Mutating a minibinder against a 2'-5' RNA ligase family protein

The target is a 2'-5' RNA ligase family protein from Alphaproteobacteria.

Target sequence: MTDFCHDDELAYRRSRTPSSPGEGLALDEPYRLAHLPLVAPAHPDVIAAKPGRSYDMGRHERIFSLVLPVPHEALAASEGYQALEAELRAAPFAHKLAWDILPRRAAKLHATICGSLSRDTPPVIGDAARRALAAIGPVTVELRGLFSGNVNVGRLYLRAYPERRAGRNAFHALQEAMGRPTTDLYVMGLHNLVDHLDAHEAAALGTLIERWWDRPILRWTAGSLWVLGASDDLVLDGRVVEEIALG

Starting binder sequence: MDFEDALTNLQFIAQNSGRPEFVARDYLKKNAKDNEEVMKIVKLFDEGKLTNKEYMDKIMDKVEELEEEEEKK

Modelled complex:
Amino acid sequence: MTDFCHDDELAYRRSRTPSSPGEGLALDEPYRLAHLPLVAPAHPDVIAAKPGRSYDMGRHERIFSLVLPVPHEALAASEGYQALEAELRAAPFAHKLAWDILPRRAAKLHATICGSLSRDTPPVIGDAARRALAAIGPVTVELRGLFSGNVNVGRLYLRAYPERRAGRNAFHALQEAMGRPTTDLYVMGLHNLVDHLDAHEAAALGTLIERWWDRPILRWTAGSLWVLGASDDLVLDGRVVEEIALG
Amino acid sequence: MDFEDALTNLQFIAQNSGRPEFVARDYLKKNAKDNEEVMKIVKLFDEGKLTNKEYMDKIMDKVEELEEEEEKK
């Protein structure tokens, strides 16, 4: 029986969108800068750019990250996933979801393990890091239900739960093999809102998040990681430039 | 949002934003404005005295330092 990290060990609960009865959900400034231009470019609250080297209508220079691939065909075949999608399509906010985004990026679904490793050119991953990753071997992961964060408010995700190996979060080992700080959030981008939610819509979203929080969506064992290049945070035109074996 | 929560969210921003330096700058100005050491680093970045990498390295080093101090309490 695989032992998965618990919410006490991860940061999902403390990083949720705050719930305020009777209030809507406002798209926050990071979302309006990095995400909204890509899904609703005519929206009046789009932040096209800020002074300095910010985003330009949601686009940026190519960045490369180390990511955990999510097997998209297995996800699409999951009964739990199909039920979640059906509930999202029936929700009062369904008309505010950019439904065309997910099919465009389905083959590149992922959860980031180590973000922003390099810009413009792929990172150099040395032999020591490669040996450390191989020594860790395959890792078992469980996607669970719907998540909305307290930053990038407007992006909806699924939450990845890594196995515990010898009482320890297996993703921490991957991050340490890369010489990177550990983190406790591993989200898979799912959908984007094209507008703010009113109070009724926000309440419906909150209800769905609570109902789906503990429901397993997909479980798999990952035998490799991707080095993924992208020029936007939705990864609309992402490119896998390397596959790194775990084992 | 208290300062500890803001620092935790900074790690999320750094991992999940293509240009984290600018998102973090605006986030810290809103959510950590009372931390003098952090805001000195943000000011140097605003004045063009740090590259994007130098800025993010300094911010993340300071976050890690503060988290280690909290764990010792």

All structures and outcomes here come from computation, and none is measured by experiment.

The first round mutates the binder's Gly18 to Ala, Arg19 to Thr and Phe22 to Ile. The prediction is weaker binding. In the starting design, the backbone at positions 18 and 19 hydrogen-bonds to the target's Tyr55, Arg19 forms a salt bridge with target Glu61, and Phe22 rests on target Gly52 and Arg53. The variant cannot be placed reliably, so the loss cannot be traced to one mutation.

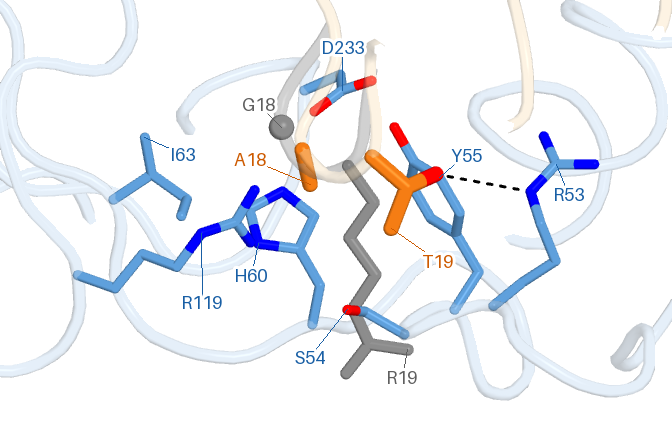
Arg19 to Thr and Gly18 to Ala near target Tyr55, His60 and Asp233, with old side chains gray, new ones orange and target residues blue. In every panel, a dashed line is a polar contact in that particular model; the text counts only contacts that most of the models share.

Round two tries Thr8 to Val, Ser17 to Gly and Phe22 to Arg. Versus the incumbent, still the starting design, this is predicted to be the weaker binder. Its position on the target is uncertain, but valine lacks the hydroxyl that lets Thr8 hydrogen-bond to target Arg14, and Arg22 could bring positive charge near target Arg53.

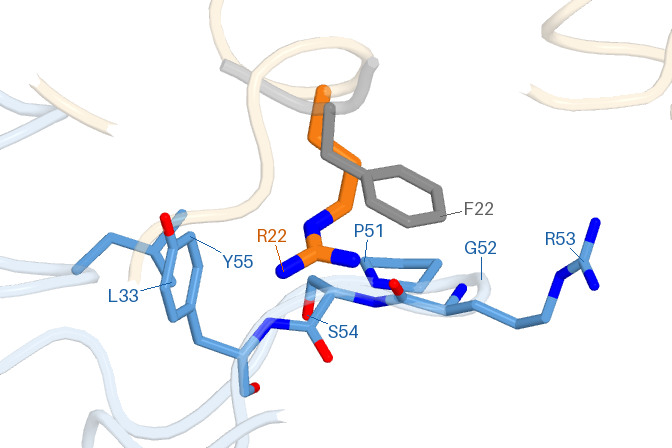
Phe22 to Arg, laid onto the earlier pose, near target Gly52, Arg53 and Ser54.

Round three brings Glu4 to Arg, Gln15 to Asn and Phe45 to Trp. The variant is expected to bind far more strongly, and becomes the incumbent. Glu4 has no lasting contact, whereas Arg4 lies against target Arg14 despite their like charges, as flat guanidinium groups can. The shorter amide at 15 trades hydrogen bonds with target Thr112, Ile113 and Thr183 for one to the Gly115 backbone. The binder's Asp5 also gains a salt bridge with Arg14. Position 45 stays clear of the target, so the gain plausibly comes from the first helix.

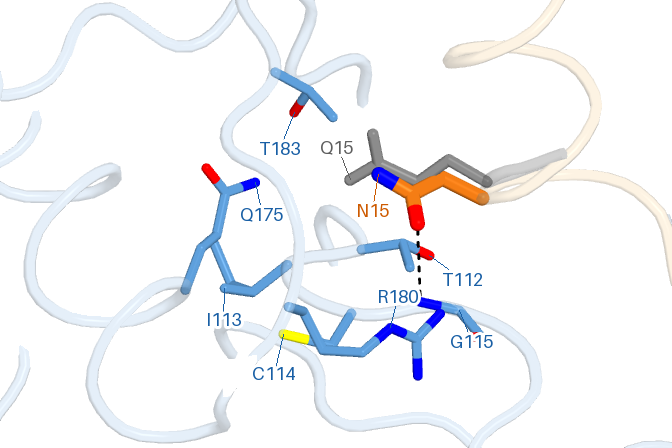
Gln15 to Asn beside target Thr112, Ile113, Gly115 and Thr183.

In round four, Arg4 to Val, Asn15 to Ser and Asn52 to Gln draw a prediction of much weaker binding. Val4 still touches target Arg14, but the binder's Asp5 loses its salt bridge, and serine seems too short to keep the bond to target Gly115. Position 52 only grazes the target in either form.

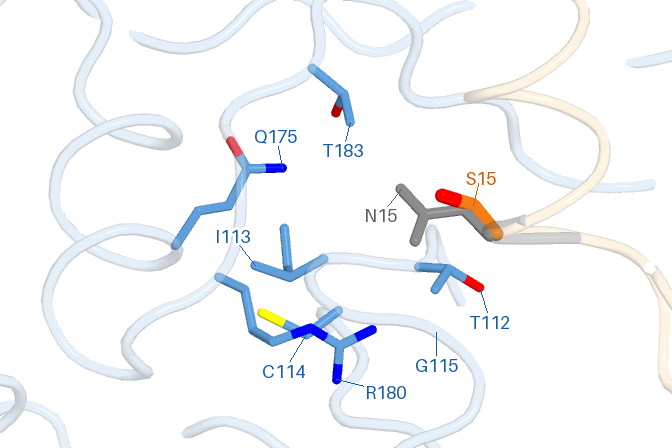
Asn15 to Ser beside target Thr112, Gly115 and Thr183.

Round five combines Arg4 to Tyr, Phe12 to Tyr and Asp26 to Glu. Against the incumbent, it is modelled as much the weaker binder. Tyr4 hardly reaches target Arg14, while Glu26 keeps the salt bridge to target Lys50. Tyr12 gains a hydrogen bond to target Tyr157 and contact with Val151 but leaves Val187, suggesting that the hydroxyl shifts the ring within its hydrophobic site.

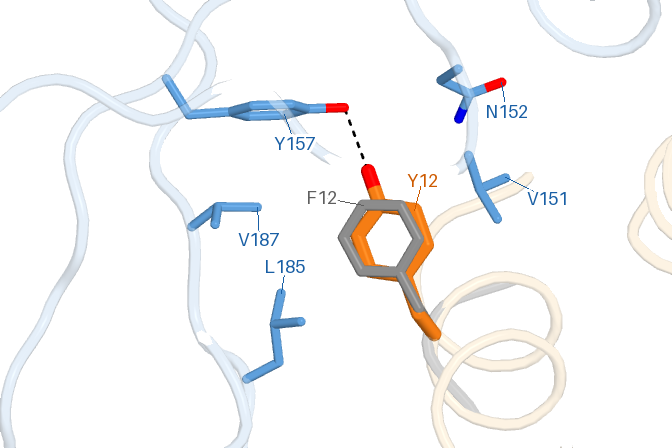
Phe12 to Tyr among target Val151, Tyr157, Leu185 and Val187.

Round six changes Phe12 to Val, Arg19 to Met and Glu21 to Tyr. The variant is predicted to bind far less strongly. No dependable pose emerges, though the mutations remove the ring lying on target Leu185 and Val187 and the charges that pair with target Glu61 and Arg119.

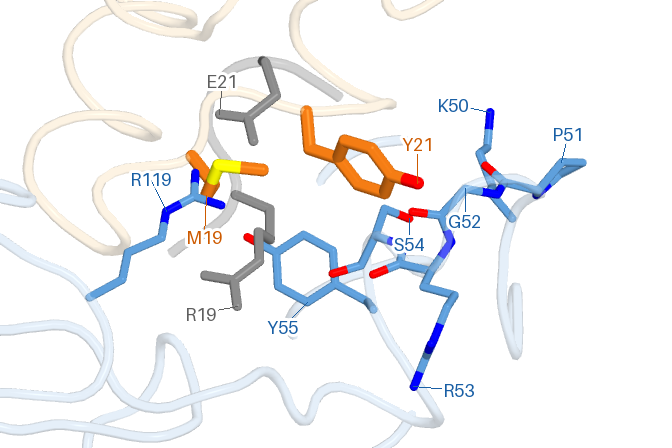
Arg19 to Met and Glu21 to Tyr, laid onto the earlier pose, near target Ser54, Tyr55 and Arg119.

For round seven, with Asp5 to Thr, Asn9 to Asp and Asn52 to Asp, the prediction is stronger binding, and all three carry forward. Asn9 merely rests on target Val151, whereas Asp9 also hydrogen-bonds to target Ser15 and Asn150. A carboxylate is a good acceptor for such groups and may account for the gain. Thr5 gives up the salt bridge to target Arg14, which is evidently dispensable here, and Asp52 makes no persistent contact.

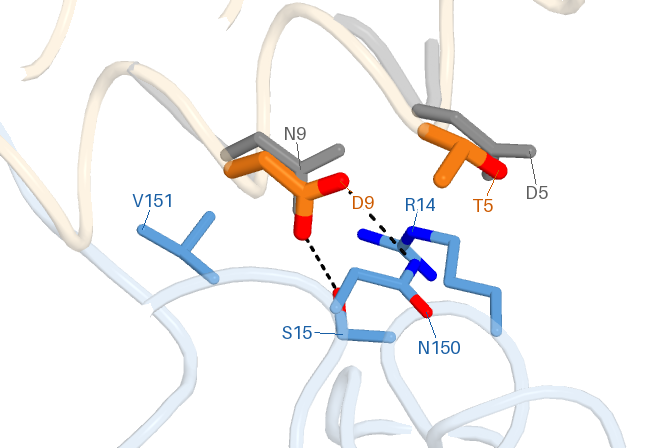
Asn9 to Asp and Asp5 to Thr near target Arg14, Ser15, Asn150 and Val151.

Round eight pairs Ile13 to Met with Arg19 to Glu. Relative to the incumbent, this is expected to be a far weaker binder. Met13 keeps the contact with target Val151, and Glu19 turns a like-charge encounter with target Arg53 into a salt bridge. That attractive pairing does not explain the result, although the binder's Thr8 loses target Leu185 and its Phe22 loses target Lys50 and Ser54.

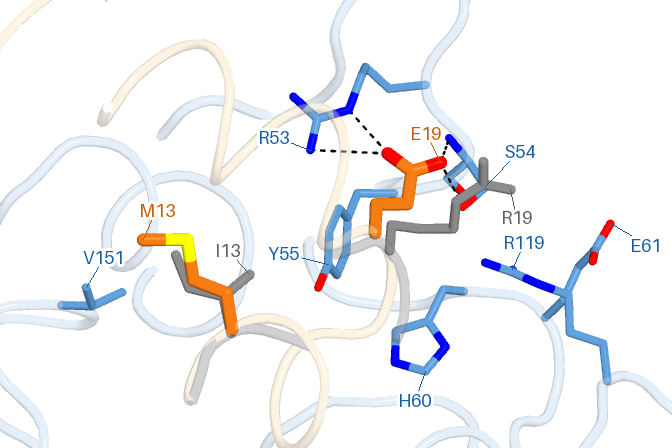
Arg19 to Glu and Ile13 to Met with target Arg53, Ser54, Tyr55 and Val151.

Round nine introduces Thr8 to Ser, Arg19 to Phe and Phe22 to Tyr. The variant is predicted to bind less strongly. Ser8 keeps the hydrogen bond to target Arg14 but, lacking a methyl group, no longer touches Ala11 or Leu185. Phe19 loses arginine's bond to the target Arg53 backbone, and Tyr22 moves from Arg53 toward Leu33, hydrogen-bonding to Lys50.

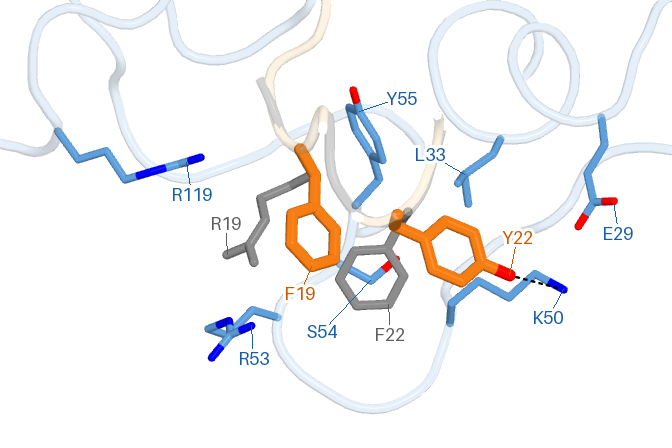
Arg19 to Phe and Phe22 to Tyr near target Leu33, Lys50, Arg53 and Tyr55.

Round ten takes Phe22 to Tyr and Asp26 to Gly. The computed verdict is an improvement, making this the incumbent. Here Tyr22 stays against target Arg53 and Ser54 and adds a hydrogen bond to the Arg53 backbone. Gly26 sacrifices the salt bridge to target Lys50 but removes a negative charge beside target Glu29, which now pairs with the binder's Arg25 and Lys29. Relief of repulsion may therefore contribute.

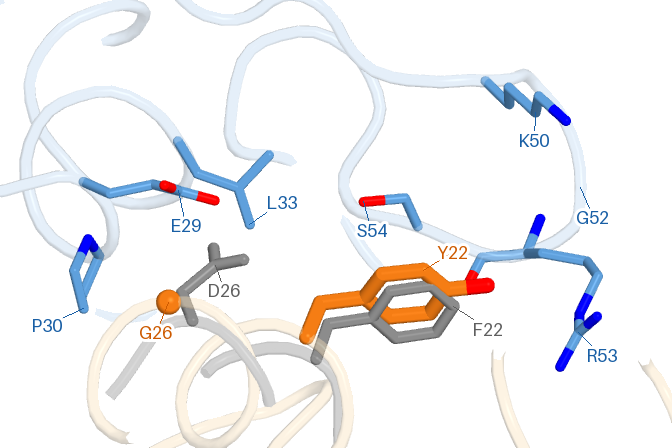
Phe22 to Tyr and Asp26 to Gly near target Glu29, Lys50, Arg53 and Ser54.

Round eleven makes Asn15 to Gln, Arg19 to Gly and Ala32 to Phe. The variant is modelled as about as good a binder as the incumbent, which stays. Gln15 keeps the bond to the target Gly115 backbone and adds one to Ile113, while position 32 remains out of contact. Gly19 loses the salt bridge to target Glu61 but retains its backbone bond to Tyr55. The arginine side chain thus seems expendable, unless Gln15 compensates.

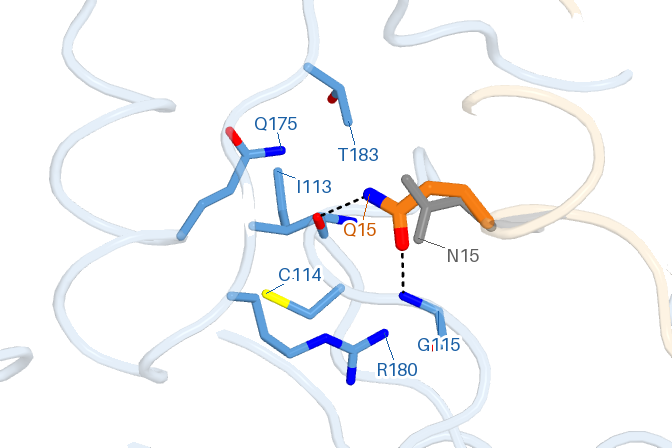
Asn15 to Gln beside target Ile113, Cys114, Gly115 and Thr183.

Round twelve tests Phe12 to Arg and Asp52 to Ser. The variant is expected to bind much less strongly. Position 52 is off the interface before and after, which points to position 12. Arginine hydrogen-bonds to target Asn150 but loses Val187, and placing a charge against Val151 and Leu185 is likely costly.

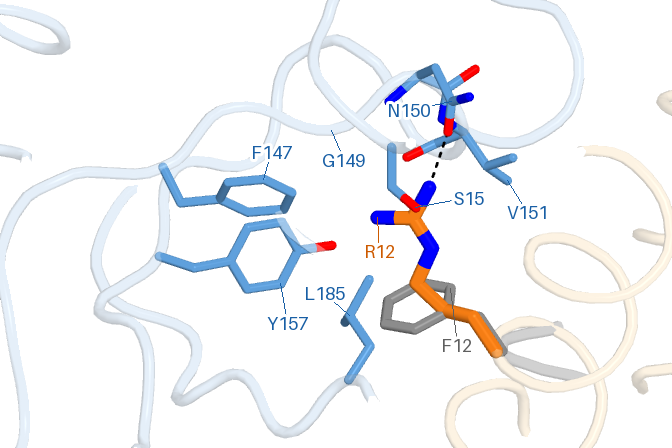
Phe12 to Arg among target Asn150, Val151, Tyr157 and Leu185.

In round thirteen, Thr8 to Trp, Gly18 to Arg and Gly26 to Tyr give a large predicted loss. Trp8 forfeits the hydrogen bond to target Arg14. Arg18 reaches target His60, Ile63 and His110 but loses glycine's backbone bonds to Tyr55, Arg119 and Asp233. Tyr26 lies on target Asp28, Glu29 and Pro30. The binder shifts as a whole, perhaps to accommodate the added bulk.

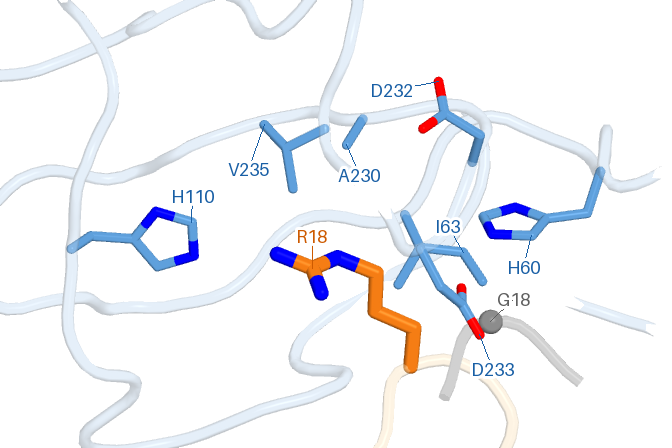
Gly18 to Arg near target His60, Ile63, His110 and Asp233.

Round fourteen mutates Arg4 to Gln, Pro20 to Ser and Lys29 to Ala. Beside the incumbent, this is computed to be a much weaker binder. The complex is too uncertain to read, but the mutations remove the arginine lying on target Arg14, the lysine paired with target Glu29, and a proline that may steady the start of the second helix.

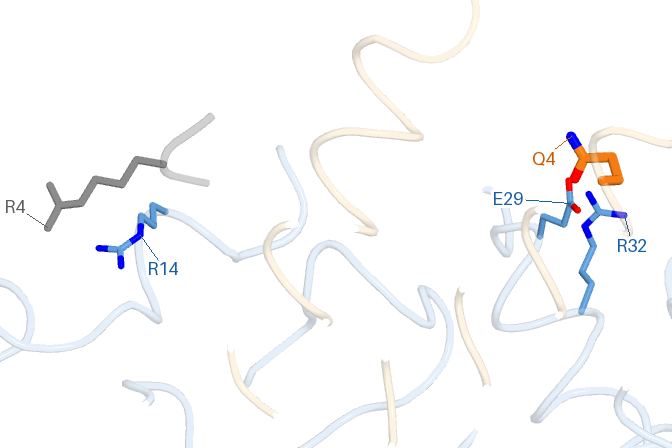
Arg4 to Gln, laid onto the earlier pose, with target Arg14, Glu29 and Arg32.

Round fifteen changes Gly18 to Glu and Arg19 to Leu. The variant is expected to bind far less strongly. Glu18 loses glycine's backbone bonds and sets its charge beside target Asp233. Leu19 touches target Tyr55 but no longer hydrogen-bonds to it. As with Arg18, a side chain here appears to keep the loop backbone from seating.

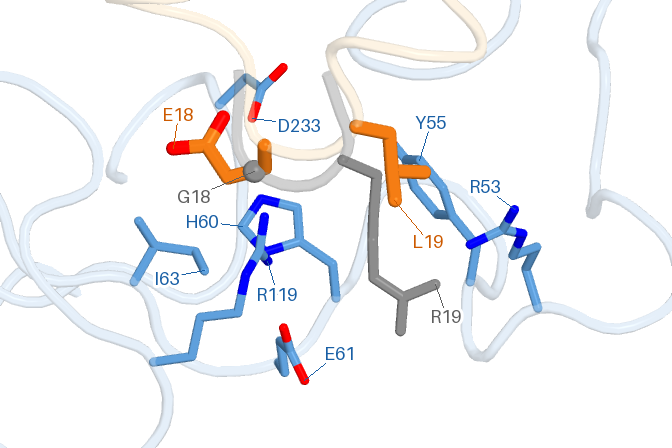
Gly18 to Glu and Arg19 to Leu near target Tyr55, His60, Ile63 and Asp233.

Round sixteen combines Gln11 to Phe, Asn15 to Arg and Arg19 to Met. The prediction is much weaker binding. Gln11 only brushes target Thr182, whereas Asn15 sits against the target Gly115 backbone, where arginine may be too large. Without a trustworthy pose, this remains conjecture.

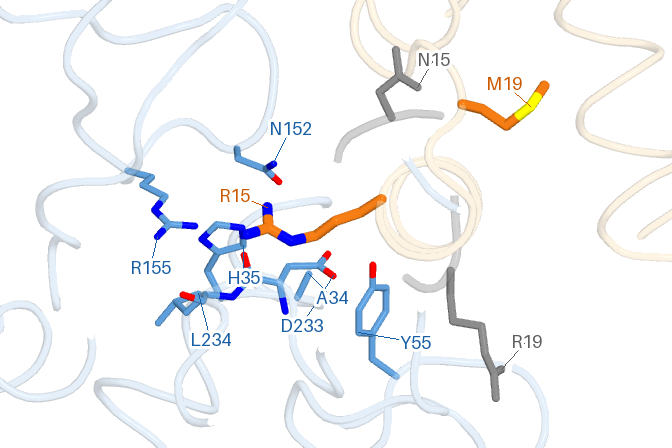
Asn15 to Arg and Arg19 to Met, laid onto the earlier pose, with target His35, Tyr55, Asn152 and Asp233.

The best design is that of round ten, which accumulates the mutations of rounds three, seven and ten. Its interface is modelled with confidence, and it is predicted to bind far more strongly than the starting design.

Final binder sequence: MDFRTALTDLQFIANNSGRPEYVARGYLKKNAKDNEEVMKIVKLWDEGKLTDKEYMDKIMDKVEELEEEEEKK

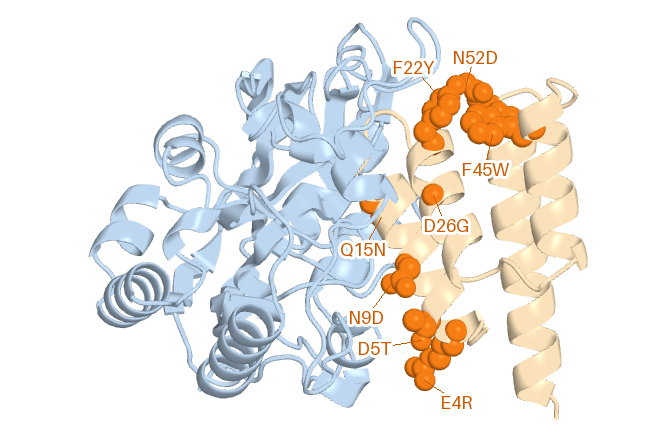
The final complex, with the target pale blue, the binder pale orange and side chains that differ from the start as orange spheres.

Because mutations arrive in groups, the preferences of this target are inferences. On the binder's first helix, the predictions favor phenylalanine at 12 against target Val151, Leu185 and Val187, and an amide at 15 that reaches the Gly115 backbone. They also favor arginine at 4 and threonine at 8 beside target Arg14, and aspartate at 9 for target Ser15 and Asn150.

In the binder's loop, they favor glycine at 18 and a backbone that can hydrogen-bond to target Tyr55, with arginine or possibly glycine at 19. On the second helix, they favor tyrosine at 22 together with glycine at 26, and positive side chains at 25 and 29 facing target Glu29. They disfavor a side chain at 18, a polar or smaller residue at 12, and trading close backbone bonds and hydrophobic packing for an extra side-chain hydrogen bond or salt bridge.